# Fitting a nanobody to an ADP-ribosyltransferase domain protein

The target is an ADP-ribosyltransferase domain-containing protein, and the sequence used here may represent just one of its domains.

Target sequence: MRNEYSTYSTNIGYQTINTALRDAAGDMSKFDDPDWIDARLNFEGKPYSDFTKQQYIKNLKDRIRRMDEGFEFAPEIPETITLARGTRWQEFKALGITGQNDDLTKLLGKSYINDSYTSTSVGGKAAMDYMPVQITLTVPKGMKGVHMAGDASYSGALSSLASENEFLLPRGTKFKITDVFKNDEGEWEIEVEVLKP

The site combines helices and loops, and the binder is a nanobody with three variable loops, CDR1, CDR2 and CDR3.

Starting nanobody: QVQLQESGGGLVQAGGSLRLSCAASGYTYIIDAYGWYRQAPGKEREFVAAIIEGDITEYADSVKGRFTISRDNAKNTVYLQMNSLKPEDTAVYYCAARSFADSGRIYWGQGTQVTVSS

Folding the sequences together gives this model.
């Protein structure tokens, strides 16, 4: 991968939004709560200036608003599709997973909500296939998602690479875990069904 | 774990300039904010400048207009350009980094000495 900075910067952008959404447990009113803001925007307990906090929160809310509007206007998925996502054990913390070495088979049959946006790949292979947990998602007909063009300016003119077929699911998507196993390489594979709201 | 290495300190006459660099490595987690802090002998460590996501910057009043924080994401490096240096700027300067993905954990560099002579 020749332009790791470009890929890294893209991941930073979405990771920051997603950590804020998870820390707020999906409650957008936290972004107007001075105590929540100071707990997040400080250094060693000393909050940043009012100007810095206001700029940060405005940028965050504007980015979330633009993403949510994209889902509102997205066409419905015309047929049931299969998507892929690489992830880490932390995605399942709410279901009792406490570390990388936990036995993930105990997830079977459980459901969870992702308060953040869920990044996936079209074409059956996750863009981040090096991650320790591989998720295959069945997304039913009629769901909404946003097909995000890869950063073509950094990866060349046109590309069929899996990383350029990013498909984003809205925040608050609910998943049911339908299968959990280790593959022949010893990596965790998890199958989920996306549940309609 | 993030590791931070400062460089660029040294001795300079009042009115001069220095540029500090801080290279980040070992980034298992995304770095959301960088900062520069300084500590003179016998004094508490004090805030100098910060740059956070969106290239939003913040400066201590004592350095505004003279110091500029910036970063180069391709090199994972943050800079502090220090102009119009004064003897009271003499201190050990520390780079700091913070990641919200790592529960807001703060990482510190080892420090680099800046000495401004009259």
């Amino acid at each position: 991968m020749r332009n790791e900075y470009s890929t890294y910067s893209t991941n930073i952008g979405y990771q920051t939004i997603n950590t804020a959404l998870r820390d707020a447990a999906g409650d957008m009113s936290k972004f107007d709560d001075p105590d929540w803001i100071d707990a997040r925007l400080n250094f060693e307990g000393k909050p940043y200036s009012d100007f810095t906090k206001q700029q940060y929160i405005k940028n965050l809310k504007d980015r979330i608003r633009r993403m949510d509007e994209g889902f509102e206007f997205a066409p419905e998925i015309p047929e049931t599709i299969t998507l892929a996502r690489g992830t880490r054990w932390q995605e399942f913390k709410a279901l009792g997973i406490t570390g990388q070495n936990d036995d993930l088979t105990k997830l079977l049959g459980k459901s969870y909500i992702n308060d953040s946006y869920t990044s996936t790949s079209v074409g059956g292979k996750a863009a981040m296939d090096y991650m320790p947990v591989q998720i295959t998602l069945t997304v039913p007909k009629g769901m909404k998602g946003v097909h995000m063009a890869g950063d073509a300016s950094y990866s060349g003119a046109l590309s069929s690479l899996a990383s350029e077929n990013e498909f984003l699911l809205p925040r608050g998507t609910k998943f049911k875990i339908t299968d959990v196993f280790k593959n022949d390489e010893g990596e965790w594979e998890i199958e989920v069904e996306v549940l309609k709201p | 774990q993030v590791q931070l290495q400062e460089s660029g300190g040294g001795l300079v006459q009042a009115g001069g300039s220095l540029r500090l660099s801080c290279a980040a490595s070992g980034y298992t987690y995304i770095i959301d904010a960088y900062g520069w802090y300084r500590q003179a002998p016998g004094k508490e460590r004090e805030f100098v400048a910060a740059i956070i996501e969106g290239d939003i910057t913040e400066y201590a009043d004592s350095v505004k207009g003279r110091f500029t924080i910036s970063r180069d994401n391709a090199k994972n490096t943050v800079y502090l350009q220090m102009n119009s240096l004064k003897p009271e700027d003499t201190a050990v300067y520390y780079c700091a980094a913070r990641s919200f993905a790592d529960s807001g954990r703060i990482y510190w560099g080892q420090g680099t000495q800046v000495t401004v002579s009259s």

Residues are numbered sequentially along each chain, without an antibody numbering scheme. The target's helices contribute residues such as I12, Q15, T16, R40, T52, Q55, Y56 and R63, while its loops supply N42, F43, E44, Y48 and S49. All structures and effects on binding described here are computed, not measured. Each mutant is built on the best design so far, called the incumbent, and compared with it.

## 1. Y27P and I56V

Binder Y27, in CDR1, has no consistent contact with the target, while I56, in CDR2, rests against target T52, Q55 and Y56. Together, Y27P and I56V greatly weaken predicted affinity, and the starting design remains the incumbent.

The mutant cannot be placed reliably on the target. Proline may distort CDR1, or valine may be too short for its patch, but the paired changes leave the cause open.

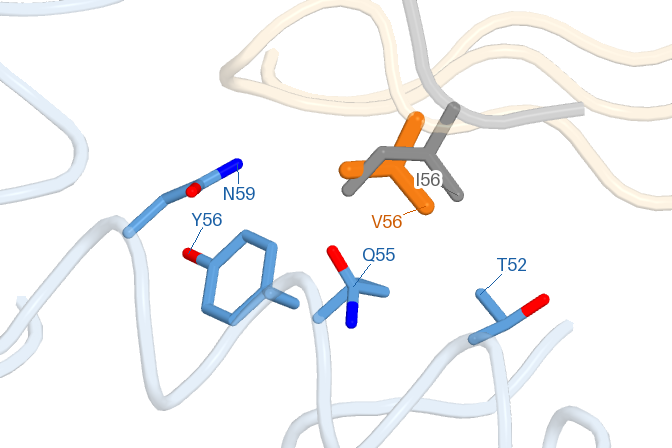
Binder I56V beside target T52, Q55 and Y56, with the old side chain in gray, the new one in orange and target residues in blue. Here and below, any dashes link polar atoms that lie close in one sampled model; the discussion ignores those that don't recur across predictions.

## 2. I52V

Binder I52, in CDR2, lies against target Y48 and Y56. The binder carrying I52V is predicted to underperform the incumbent, so the change is dropped.

No dependable binding geometry emerges. Valine is one carbon smaller than isoleucine and probably fills the space beside the tyrosines less well.

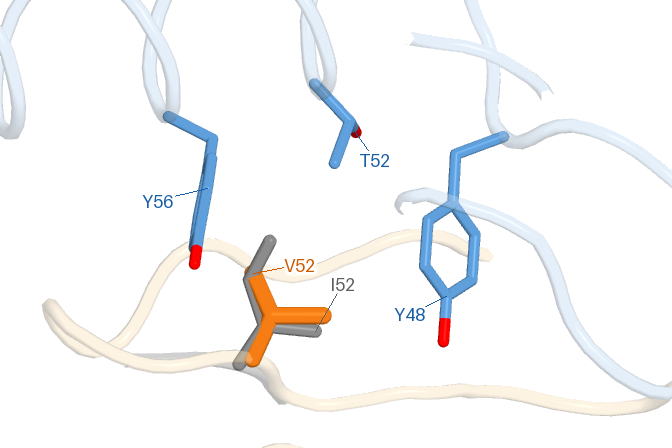
Binder I52V with target Y48, T52 and Y56.

## 3. I56T and I106V

Binder I56 contacts target T52, Q55 and Y56, and binder I106, in CDR3, contacts target F43 and E44. With I56T and I106V, computed affinity falls far below the incumbent's, and neither change is kept.

The modelled arrangement is too uncertain to reveal new contacts. Both changes remove nonpolar surface, which may explain the loss, although their shares cannot be separated.

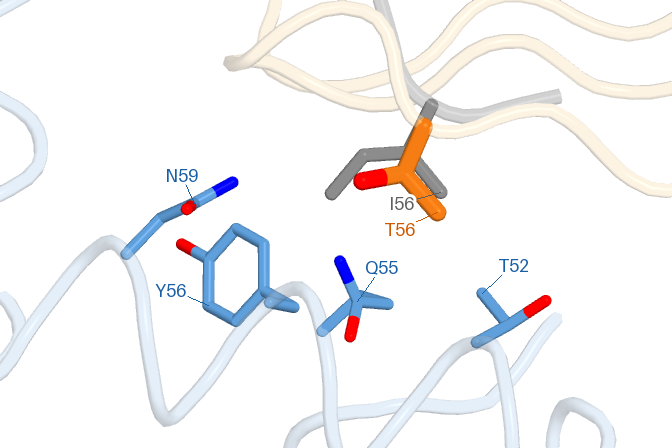
Binder I56T near target T52, Q55 and Y56.

## 4. I52L

This change puts leucine in place of binder I52, the neighbour of target Y48 and Y56. I52L improves predicted affinity, and the mutant becomes the incumbent.

L52 touches the same tyrosines. Leucine matches isoleucine in size but branches farther from the backbone, so the gain likely comes from a shape that sits better against the rings.

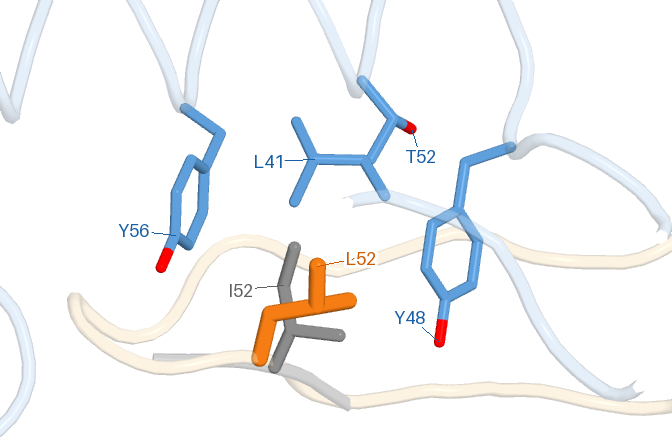
Binder I52L among target L41, Y48, T52 and Y56.

## 5. A50L

Binder A50, in CDR2, only grazes target Y48. The A50L mutant is expected to bind less well than the incumbent and is set aside.

L50 now presses against target Y48, and binder Y29 gains contact with target Q15, but binder E58 loses its packing against Y48. The larger side chain may displace a useful neighbour, so that a new contact brings no net benefit.

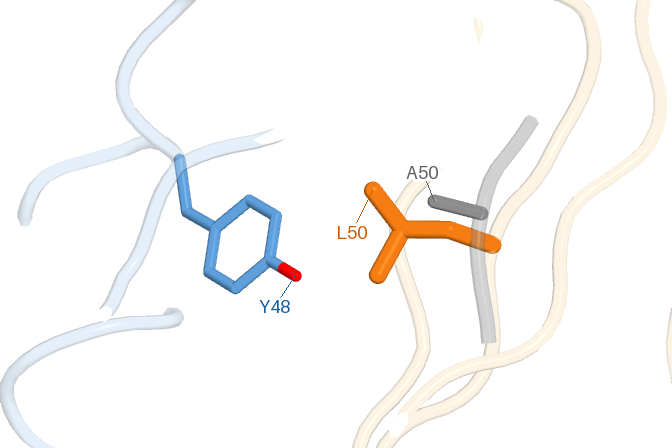
Binder A50L next to target Y48.

## 6. E58G

Binder E58, in CDR2, lies against target Y48, S49 and T52, and hydrogen-bonds to the S49 backbone and the S49 and T52 side chains. With E58G, modelled affinity drops sharply, and the incumbent stands.

The mutant has no trustworthy placement. Glycine removes the carboxylate and makes the backbone more flexible, so the binder plausibly loses a polar anchor.

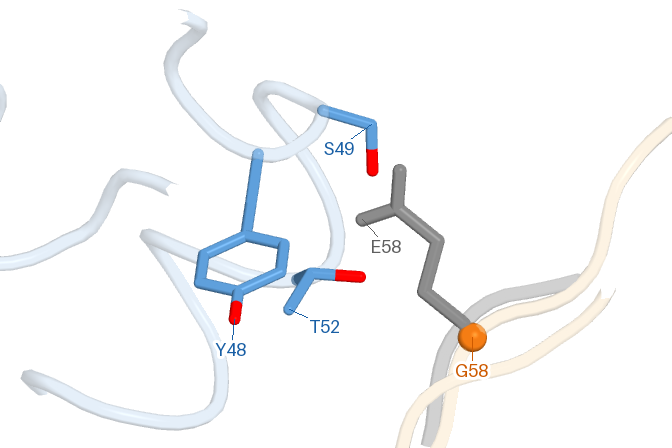
Binder E58G, overlaid on the incumbent's pose, with target Y48, S49 and T52.

## 7. I30L and E58H

Binder I30, in CDR1, touches target Q15, while binder E58 hydrogen-bonds to target S49 and T52. The combination of I30L and E58H severely weakens predicted affinity and is discarded.

New contacts cannot be read with confidence. Histidine can form hydrogen bonds but lacks glutamate's shape and negative charge. Given the result for E58G, it is the likelier cause, though I30L may contribute.

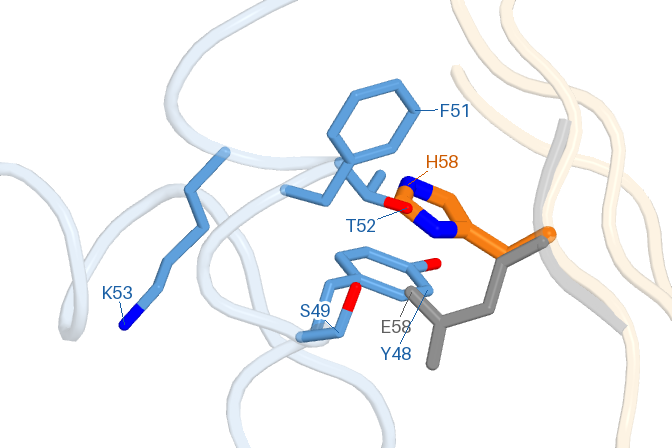
Binder E58H, superimposed on the incumbent's pose, near target Y48, S49 and T52.

## 8. A33Y and R98Y

Binder A33, in CDR1, brushes target Y48, and binder R98, in CDR3, hydrogen-bonds to the backbone of target N42. Carrying A33Y and R98Y, the binder trails the incumbent in predicted binding, so both changes are left behind.

Y33 meets target Y48 and takes up a hydrogen bond to the N42 backbone, while Y98 makes only slight contact with target F43. The gains at position 33 may not repay the loss of arginine, but neither change is tested alone.

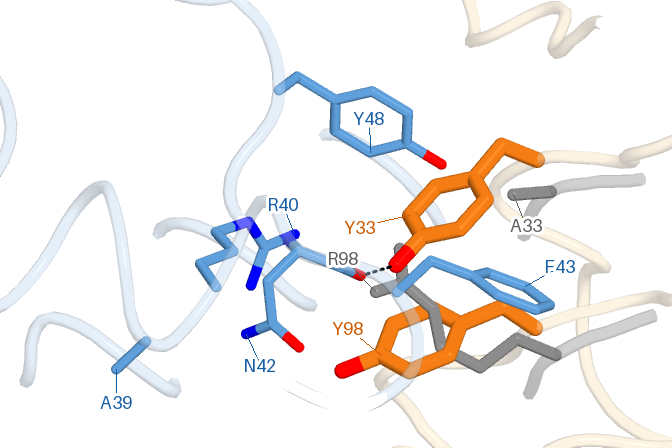
Binder R98Y and A33Y with target R40, N42, F43 and Y48.

## 9. E58S

Here serine replaces binder E58, the hydrogen-bonding partner of target S49 and T52. Computed affinity for E58S is far lower than for the incumbent, and glutamate stays.

Again the binding geometry is uncertain. Serine is polar, but short and uncharged. Taken with glycine and histidine, it suggests that this position needs glutamate's reach, its carboxylate or both.

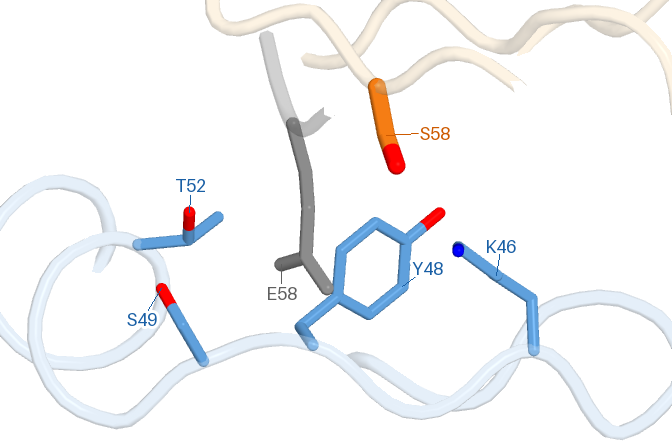
Binder E58S beside target Y48, S49 and T52.

## 10. D32E and I106T

In the incumbent, binder D32 in CDR1 has no stable target partner, and binder I106 rests on target F43 and E44. D32E with I106T improves predicted affinity, and both changes join I52L in the new incumbent.

E32 forms a salt bridge with target R40 and a hydrogen bond to target Y56, while T106 keeps only the F43 contact. Elsewhere, binder Y29 reaches target Q15, binder L52 meets target T52, and binder R98 gains a hydrogen bond to target N42. Glutamate's extra length is a plausible source of the improvement, but its effect is not isolated.

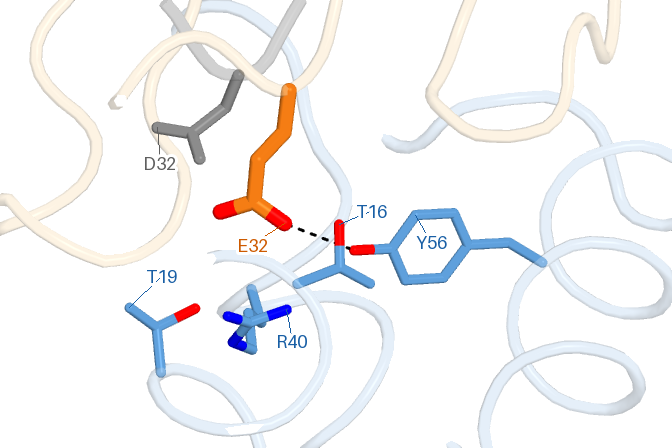
Binder D32E with target T16, T19, R40 and Y56.

## 11. Y29D and L52W

Binder Y29, in CDR1, lies against target N11 and Q15, and binder L52 against target Y48, T52 and Y56. The binder with Y29D and L52W is predicted to fall far short of the incumbent and is not retained.

D29 hydrogen-bonds through its backbone to target Q15, and W52 contacts target L41, Y48 and Y56. Binder Y37, F47 and A50 gain contacts, but binder F100 loses its hold on the very residues W52 now touches. Tryptophan may therefore crowd out F100, although removing the Y29 ring could also matter.

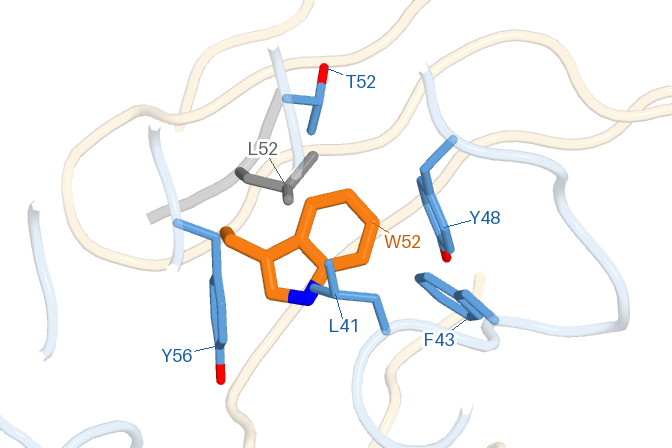
Binder L52W among target L41, F43, Y48 and Y56.

## 12. A33E and I56L

Binder A33 scarcely reaches target Y48, while binder I56 sits on target T52, Q55 and Y56. With A33E and I56L, modelled affinity rises, and this mutant takes over as the incumbent.

E33 hydrogen-bonds to target Y48, and L56 lies against target Q55 and Y56. The nanobody also shifts: its I30 gains packing against target N11 and I12 and a backbone hydrogen bond to Q15. Meanwhile, binder Y29 leaves target Q15, and binder E32 loses its bonds to target R40 and Y56. The benefit could come from either change or from the repositioning, and the E32 salt bridge appears dispensable in this arrangement.

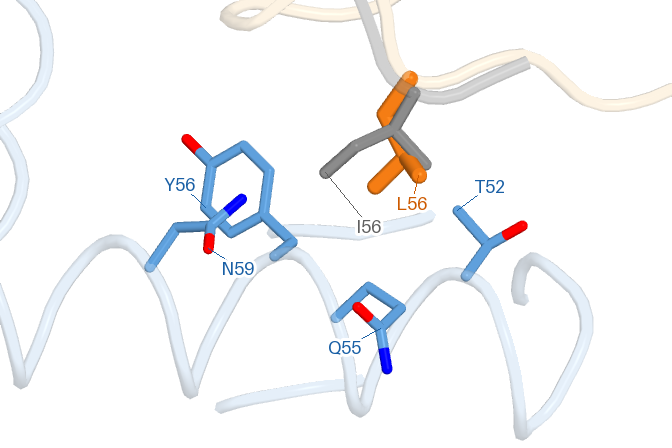
Binder I56L near target T52, Q55 and Y56.

## 13. E53T

Binder E53, in CDR2, touches target I12 and T16 and forms a salt bridge with target R63. E53T leaves predicted affinity about where it was, so the incumbent is kept.

T53 both rests against target T16 and hydrogen-bonds to it. That bond may offset the lost salt bridge, or the bridge may contribute little, as is common when charges are exposed to water.

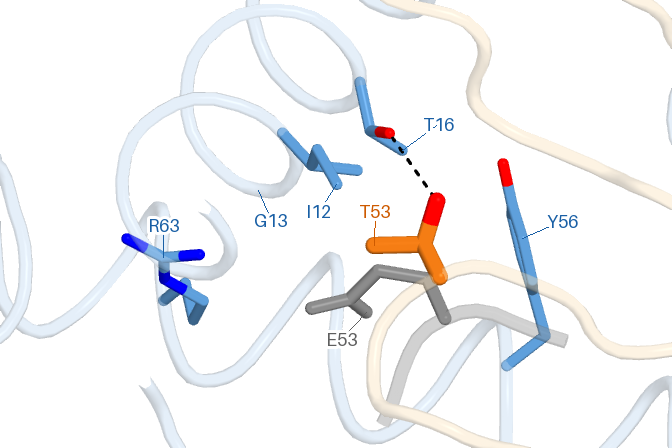
Binder E53T with target I12, T16 and R63.

## 14. L56F

Binder L56 contacts target Q55 and Y56. The binder carrying L56F roughly matches the incumbent in computed binding, and leucine stays.

F56 keeps those partners and adds target N59, while binder E32 gains contact with target I12. There seems to be room for a ring here, but the contacts do not explain why it brings no clear gain.

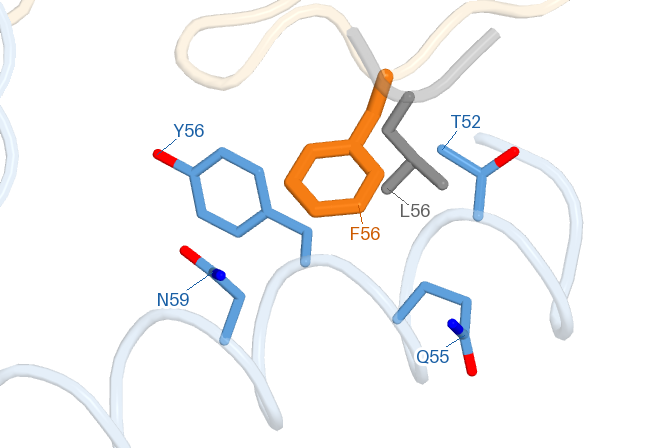
Binder L56F beside target Q55, Y56 and N59.

## 15. R98S

Binder R98 now hydrogen-bonds to the backbone of target R40 and N42. With R98S, predicted affinity decreases relative to the incumbent, and arginine is retained.

S98 merely skims target F43. Like tyrosine earlier, serine does not reproduce the backbone bonding, which suggests that arginine's long reach and hydrogen-bond donors suit this spot.

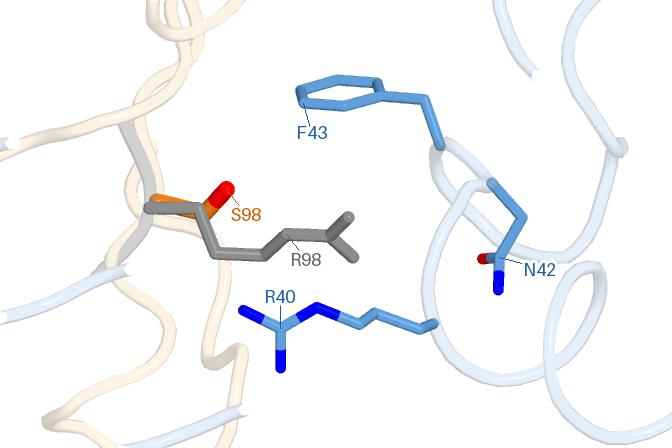
Binder R98S with target R40, N42 and F43.

## What this target wants from a binder

The best design overall is mutant 12, which carries D32E, A33E, I52L, I56L and I106T. It is predicted to bind far better than the starting nanobody, and its interface is modelled with confidence.

Final nanobody: QVQLQESGGGLVQAGGSLRLSCAASGYTYIIEEYGWYRQAPGKEREFVAAILEGDLTEYADSVKGRFTISRDNAKNTVYLQMNSLKPEDTAVYYCAARSFADSGRTYWGQGTQVTVSS

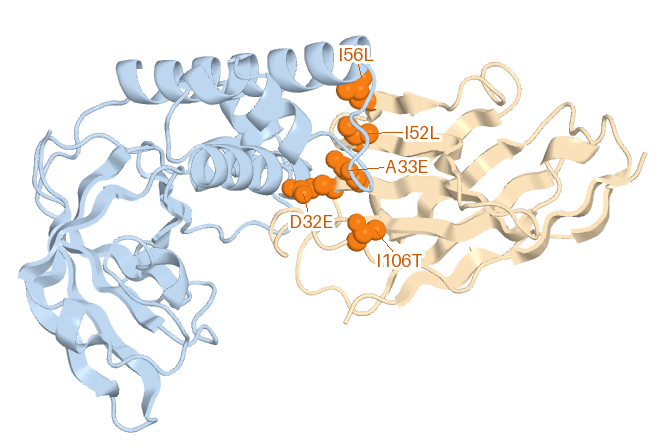
The final complex, with the target in pale blue, the binder in pale orange and side chains that differ from the start as orange spheres.

The predictions favor well-fitted nonpolar side chains against the target's aromatic residues. At binder position 52, facing target Y48 and Y56, leucine does better than isoleucine or valine. Position 56, against target Q55 and Y56, accepts leucine or phenylalanine about equally. Binder Y37, A96, T106 and W108 cover target F43, while binder I30 meets target N11 and I12, and binder F100 meets target T19 and R40.

Around this packing, the predictions favor long polar side chains. The clearest cases are binder E58, bonding to target S49 and T52, and binder R98, reaching the target backbone at R40 and N42. In the final design, binder E32 and E33 hydrogen-bond to target Q15 and Y48 respectively, though each arrives with another change. Binder position 53 is more forgiving and takes glutamate or threonine.

The predictions argue against replacing binder E58, shortening R98, shrinking position 52 or enlarging A50 to leucine. With less certainty, because the evidence comes from paired changes, they also disfavor tryptophan at 52 and valine or threonine at 56.